Substitutions in a nanobody designed against Alba

The nanobody covered a mostly helical surface of the DNA/RNA-binding protein Alba, where nonpolar side chains lay among polar and charged ones. All structures and outcomes here were computed rather than measured, so every effect on binding should be read as a prediction.

Target sequence: MAENADVIFVGNKPPMSYVLAIITSLSSGKINEITLKARGQAITTAVDVAEITRNRFIKELQVSKIAIGTTEMPPREGENKSRMVSTMEITLTKQV

Starting nanobody: EVQLVESGGGLVQAGGSLRLSCVASGIDVELSINAWYRQPPGNERDWVATIYESTTVYADSVKGRFTVSRDNAKNTLYLQMNSLEPEDTATYYCWDFNRKIWGQGTLVTVSS

In silico complex, binder last:
């Protein structure tokens, strides 16, 4: 279980690892809400993870908030300029 | 009838190993999300590990020491516990997410 039970940073792990993390956190009974945070290509994974969790495992889970943004990241090797990368936060909330 | 029955608990010295079993009936563990939890004496139940298909996740406190696995032919979940410490003393519970059921628990006592 993640130390920040209400936030999961989506990276390069298999999508099911993030799905299981969501399920584990919500099964504690201590929280009703969890936020996925993702950058760049991980945004697609975050949307997939949210939809898999909602459609296959926790049908009462709703997308309560989506926030988008941009962050600056260091240049890739061989490049002079930093790059701007899209960000997304998806909040999932258990509904009655 | 859906049931989870844990076994394999006992007294073990620090540094030792134990393997817990959770035999399921009325559900297919192959198709389920299953987890191990533990409840130390006088404390709340803490998550230990979760398994679904080929994916496993572990609590930081047990990572590298505990391994969750499954034998689908026997409809059984396992928790292999290595390098046991006195803080691992707890009643260990098997849990099934799909049916929202717990086993009755098996006590593990780790002595120094």
């Amino acid at each position: 279980m993640a130390e920040n039970a209400d936030v999961i940073f989506v990276g390069n792990k298999p999508p099911m690892s993030y799905v299981l993390a969501i399920i584990t956190s919500l099964s504690s009974g201590k929280i009703n809400e969890i936020t996925l945070k993702a950058r760049g290509q991980a945004i697609t994974t975050a949307v997939d993870v949210a939809e898999i969790t909602r459609n296959r495992f926790i049908k009462e889970l709703q997308v309560s908030k989506i926030a988008i943004g941009t962050t600056e990241m260091p240049p890739r090797e061989g490049e002079n300029k930093s790059r701007m990368v899209s960000t997304m936060e998806i909040t999932l909330t258990k509904q009655v | 009838e859906v049931q989870l029955v844990e076994s394999g608990g006992g007294l073990v010295q620090a540094g030792g190993s134990l393997r817990l079993s959770c035999v399921a009936s009325g559900i297919d563990v192959e198709l389920s999300i299953n987890a191990w939890y533990r409840q130390p004496p006088g404390n709340e139940r803490d998550w230990v590990a979760t398994i679904y298909e080929s994916t496993t996740v572990y609590a930081d406190s047990v990572k590298g020491r505990f391994t969750v696995s499954r034998d689908n032919a026997k409809n059984t979940l396992y928790l292999q516990m290595n390098s046991l410490e006195p803080e691992d003393t707890a009643t260990y519970y098997c849990w099934d997410f799909n049916r929202k059921i717990w086993g009755q628990g098996t006590l593990v006592t780790v002595s120094s």

Residues were numbered sequentially along each chain, without an antibody numbering scheme. In the starting model, the binder's CDR2 residues T50, Y52, T55 and V57 gathered around target L20, while I33 in CDR1 and F97 in CDR3 both met target F57. From the binder's framework, W47 rested against target M1 and T24, and E44 formed a salt bridge with target K30. This nanobody was the first working design, the best so far, on which mutants were built and against which they were judged.

Y to E at position 52 was worth a look, because it was predicted to impair binding severely. The tyrosine had lain against target M16, L20 and F57 and hydrogen-bonded to target R56, whereas the mutant could not be placed reliably. Glutamate might in principle pair with that arginine, but it probably made a poor replacement for a ring among nonpolar neighbors.

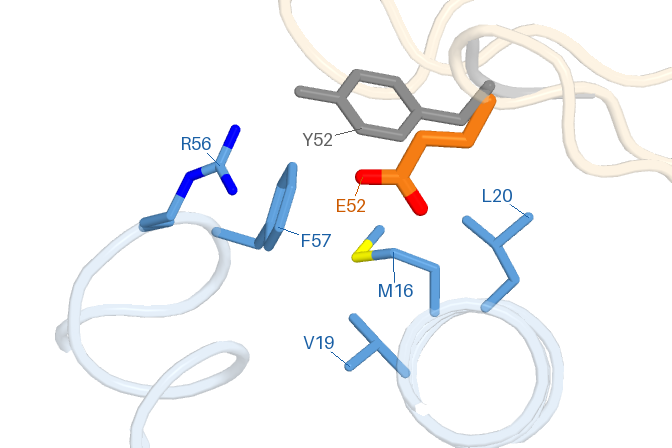
Y to E at position 52 is laid onto the earlier pose, with the old side chain in gray, the new one in orange and target M16, L20, R56 and F57 in blue. Here and below, any dashes link polar atoms that lie close in one sampled model; the text goes by what most predictions agree on, which may be fewer bonds.

The likely effect of Y to R at position 52 was that predicted binding got much weaker. No dependable binding mode emerged. Arginine gave up the ring and would have brought a positive charge near target R56, and either change could have contributed.

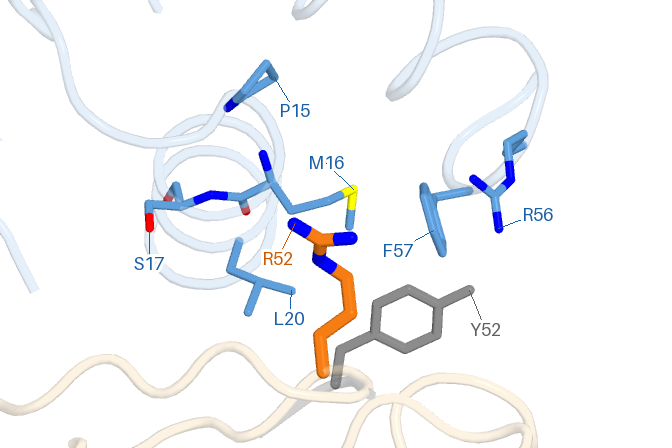
Y to R at position 52 is laid onto the earlier pose beside target M16, L20, R56 and F57.

Against the working design, A to W at position 59 was expected to lose on binding. This CDR2 alanine had made no lasting contact, and tryptophan only grazed target M1 and E3. The large ring apparently found little to bury itself against, though such light contact did not explain the loss.

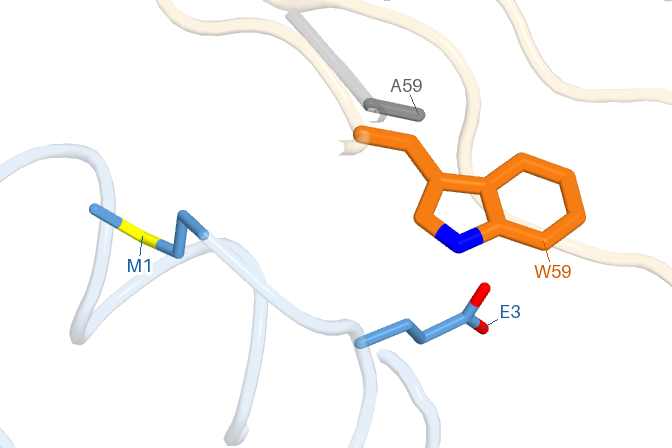
A to W at position 59 is shown with target M1 and E3.

I to V at position 33 deserved attention, because it improved predicted binding. Isoleucine had touched target L20 and F57; valine kept both and added target I23. Being one carbon smaller, it may have let this nonpolar patch settle together more closely. The substitution was carried into the working design.

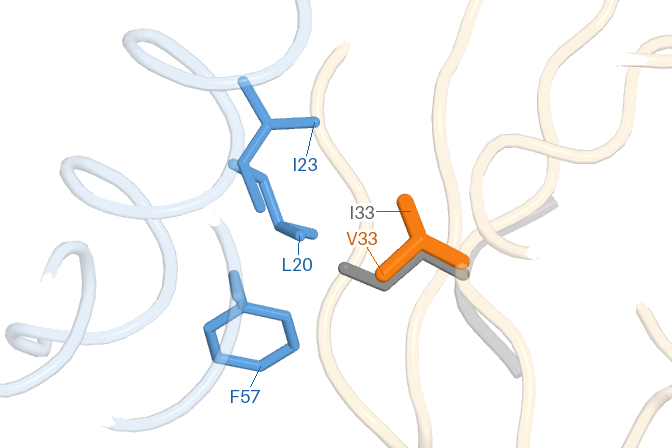
I to V at position 33 is shown with target L20, I23 and F57.

The expected effect of Y to H at position 52 with F to W at position 97 was much weaker binding. Binder F97 had nestled against target I23, F57 and I58, but the mutant had no trustworthy placement. One ring became smaller and more polar while the other grew, and their effects could not be separated.

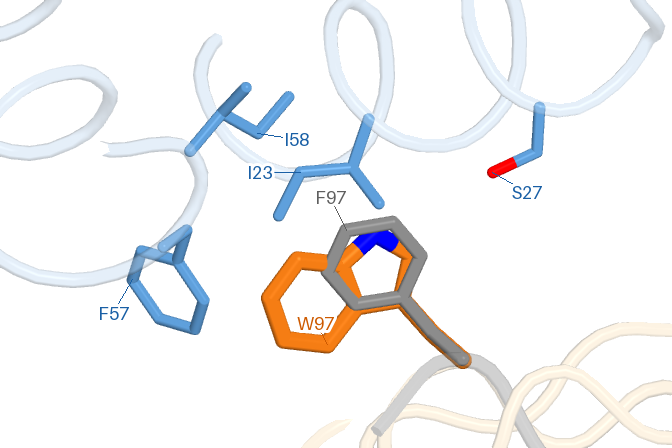
F to W at position 97 is shown with target I23, S27, F57 and I58.

Compared with the working design, E to Y at position 53 was predicted to lose on binding. Neither side chain at this CDR2 position held a contact with the target. Elsewhere, binder V33 lost target I23, and binder F97 traded target I58 for T24 and S27. This suggested an indirect shift away from nonpolar partners toward more polar ones.

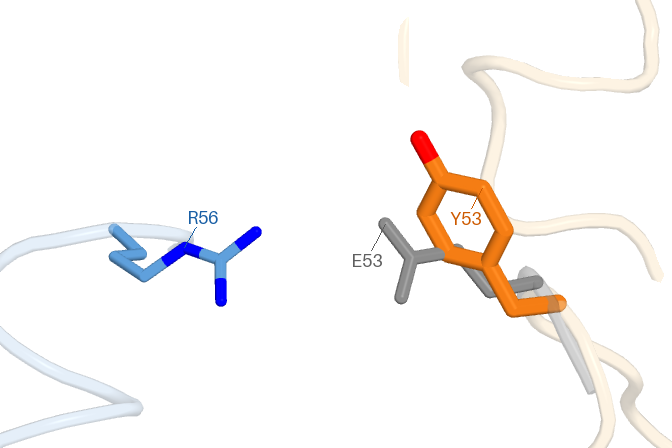
E to Y at position 53 is shown with target R56.

T to M at position 55 merited a look, because it sharply impaired modeled binding. Threonine had fitted against target M16, S17 and L20, and with methionine the binder's position became uncertain. The longer side chain may have lacked room so close to the helix, however well its chemistry matched.

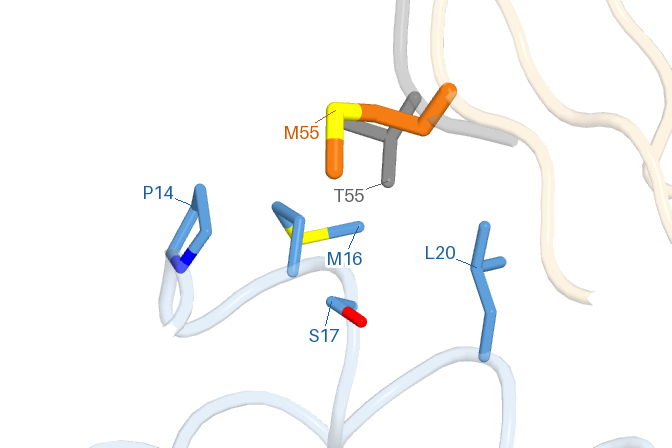
T to M at position 55 is shown with target M16, S17 and L20.

The predicted result of I to G at position 51 with V to A at position 57 was far weaker binding. Binder I51 had only brushed target L20, while binder V57 had leaned on target S17 and L20. No reliable complex was obtained. Glycine may have loosened CDR2 and alanine may have left a gap, but neither was tested alone.

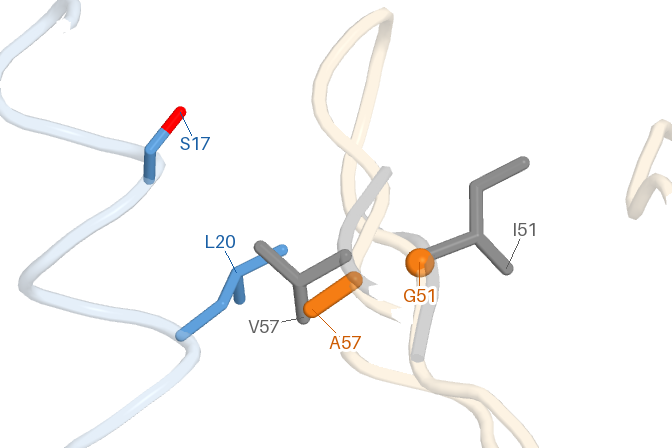
I to G at position 51 and V to A at position 57 are shown with target S17 and L20.

Against the working design, Y to W at position 52 was predicted to lose by a wide margin, and its pose was uncertain. Tryptophan kept an aromatic surface, so aromaticity alone seemed insufficient. The site formed by target M16, L20, R56 and F57 probably suited both the dimensions of tyrosine and its hydrogen-bonding geometry.

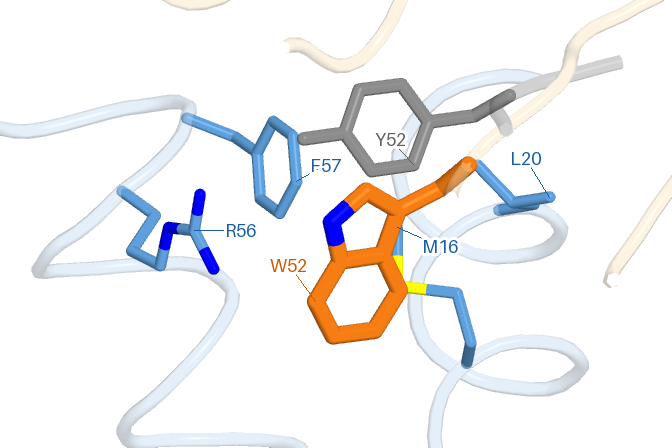
Y to W at position 52 is shown with target M16, L20, R56 and F57.

F to L at position 97 was worth examining, because it greatly weakened predicted binding. Leucine still reached target I23 and F57 but lost target I58, and binder T55 let go of target S17. A new salt bridge from binder K100 to target E60 and added packing between binder E44 and target K30 did not compensate. The broad phenyl ring presumably filled this patch better than a smaller, branched side chain.

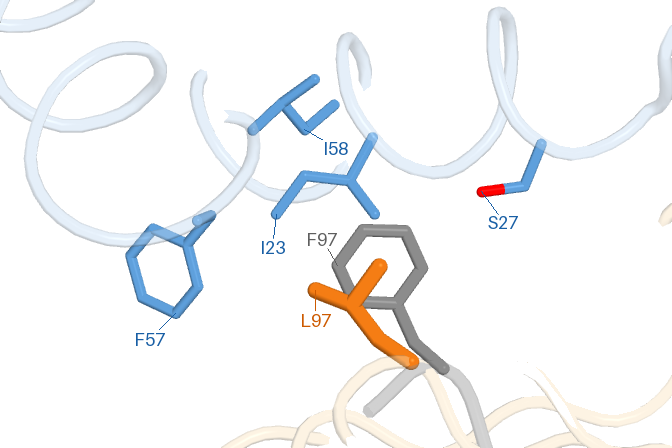
F to L at position 97 is shown with target I23, S27, F57 and I58.

The computed effect of Y to M at position 52 with F to P at position 97 was that binding got far weaker. Both rings that had met target F57 were gone, and the mutant found no convincing orientation. Proline may also have distorted CDR3, although each substitution's share remained unknown.

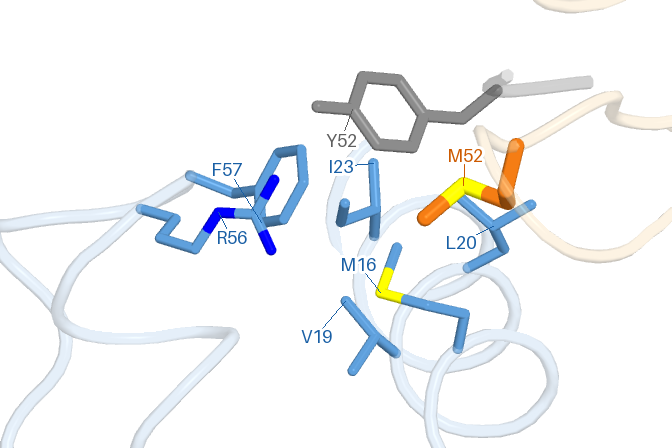
Y to M at position 52 is laid onto the earlier pose beside target M16, L20, R56 and F57.

Set against the working design, V to G at position 33 with Y to R at position 52 was expected to lose heavily on binding. The complex could not be modeled with confidence. Glycine removed the side chain that had touched target L20, I23 and F57, but arginine had already been very damaging alone, so this mutant said little about position 33.

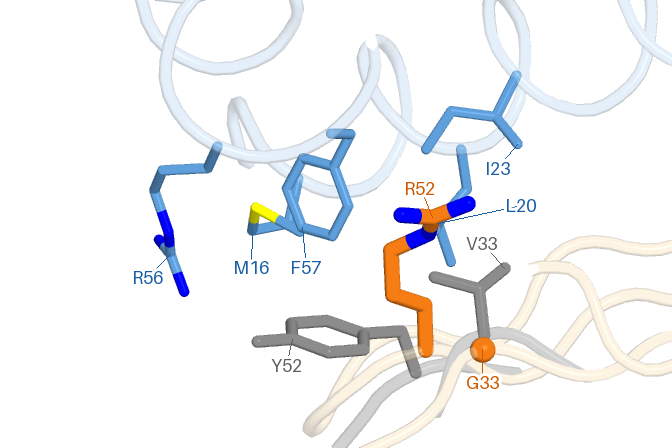
V to G at position 33 and Y to R at position 52 are laid onto the earlier pose beside target L20, I23, R56 and F57.

V to K at position 33 with T to L at position 55 deserved a look, because the pair was predicted to impair binding severely. No clear pose remained. Lysine would have put a charge into the nonpolar site of binder V33, and leucine, like methionine before it, may have crowded target M16, S17 and L20. Either could have accounted for the result.

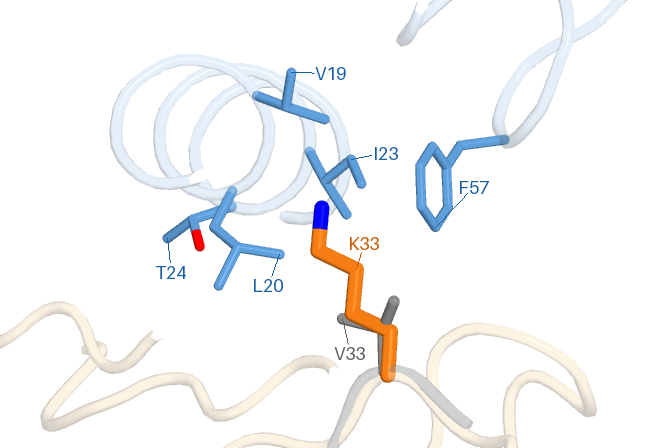
V to K at position 33 is laid onto the earlier pose beside target L20, I23 and F57.

The predicted effect of D to S at position 28 with V to I at position 57 was that binding got much stronger. Position 28, in CDR1, made no persistent contact before or after. Binder I57 kept valine's contacts with target S17 and L20 and extended to target M1 and A21. Binder W47 also gained packing and a backbone hydrogen bond with target E3, although binder D46 now sat near that same negative charge. The contacts pointed to isoleucine filling spare room, but neither substitution was isolated, so the credit belonged to the pair. Both joined the working design.

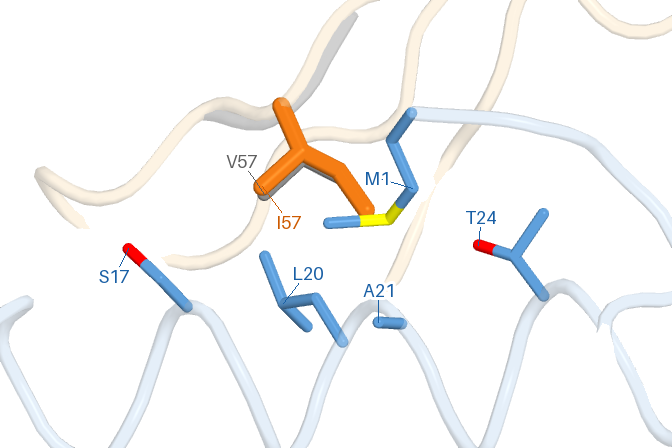
V to I at position 57 is shown with target M1, S17, L20 and A21.

Against this new working design, V to L at position 29 with L to D at position 31 roughly tied on predicted binding. Neither CDR1 position engaged the target in either form, which probably explained why even a new charge was tolerated. The pair was not kept.

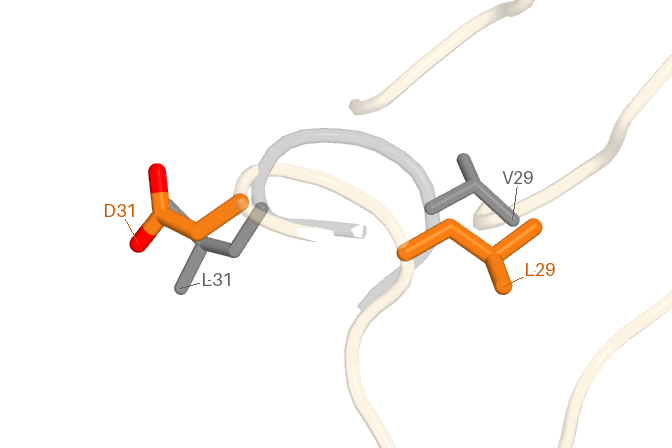
V to L at position 29 and L to D at position 31 are shown with no target residue near enough to draw.

E to R at position 30 was worth noting, because it left predicted binding about the same. Neither side chain had a stable partner on the target. Binder W47 lost its hydrogen bond to target E3, and binder I57 and D60 each lost an interaction with target M1, suggesting that these particular contacts were dispensable. The working design stayed as it was.

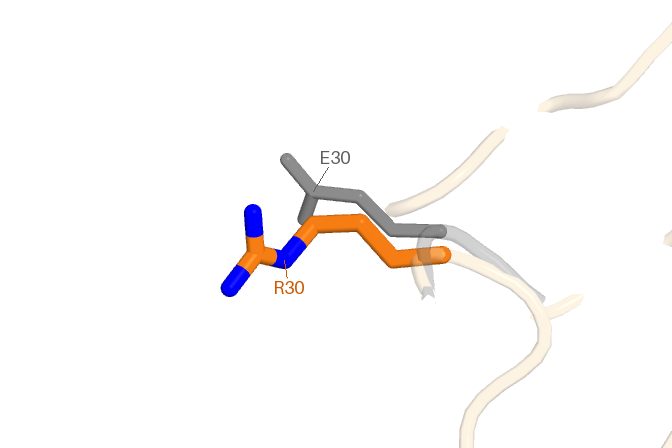
E to R at position 30 is shown with no target residue near enough to draw.

The expected effect of Y to K at position 52 with I to V at position 57 was much weaker binding. The mutant could not be positioned with any certainty. Valine had supported a defined complex in earlier designs, so exchanging the tyrosine ring for a positive charge near target R56 seemed the larger problem, although the shorter side chain at position 57 may have added to it.

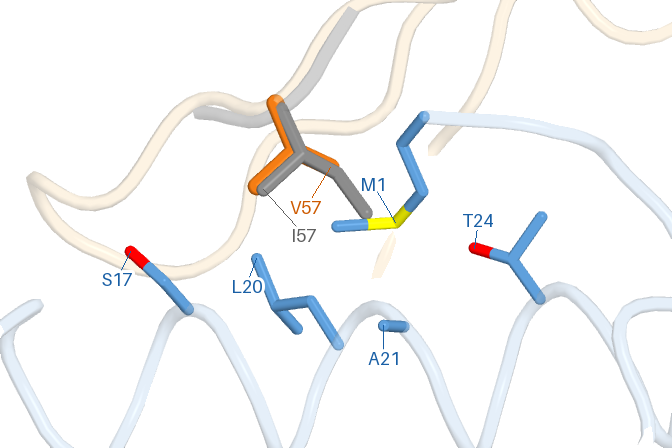
I to V at position 57 is laid onto the earlier pose beside target M1, S17, L20 and A21.

The best design overall carried D to S at position 28, I to V at position 33 and V to I at position 57. It was predicted to bind far better than the starting nanobody, and its interface was modeled with confidence.

Final nanobody: EVQLVESGGGLVQAGGSLRLSCVASGISVELSVNAWYRQPPGNERDWVATIYESTTIYADSVKGRFTVSRDNAKNTLYLQMNSLEPEDTATYYCWDFNRKIWGQGTLVTVSS

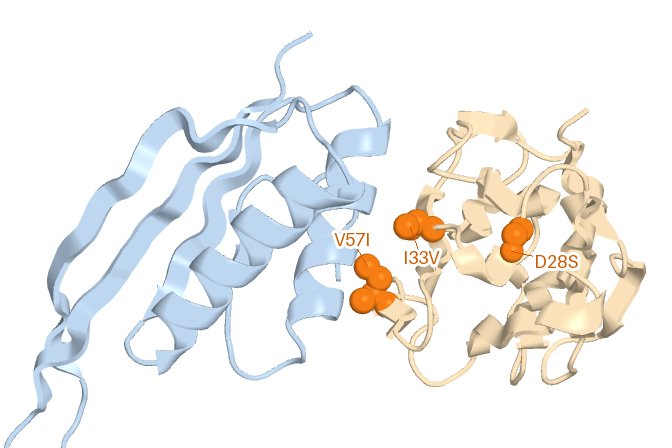
The whole final complex is shown with the target in pale blue, the binder in pale orange and the side chains that differ from the start as orange spheres.

Taken together, the predictions favored closely sized, uncharged side chains around target L20 and its neighbors M16, I23 and F57. On the binder, that meant tyrosine at position 52 for nonpolar packing and a hydrogen bond to target R56, compact valine at 33 and small threonine at 55. Isoleucine at 57 was favored in company with serine at 28. Phenylalanine was preferred at 97, although only its contact with target I23 persisted in the final model. Binder E44, W47 and T50 supported the interface but were never varied.

The predictions argued against replacing binder Y52, bringing charge into the nonpolar center, lengthening the side chain at 55, shrinking the one at 97, or adding large rings at 53 and 59. The substitutions tried at binder positions 29 to 31, away from the target, were tolerated but offered no expected gain.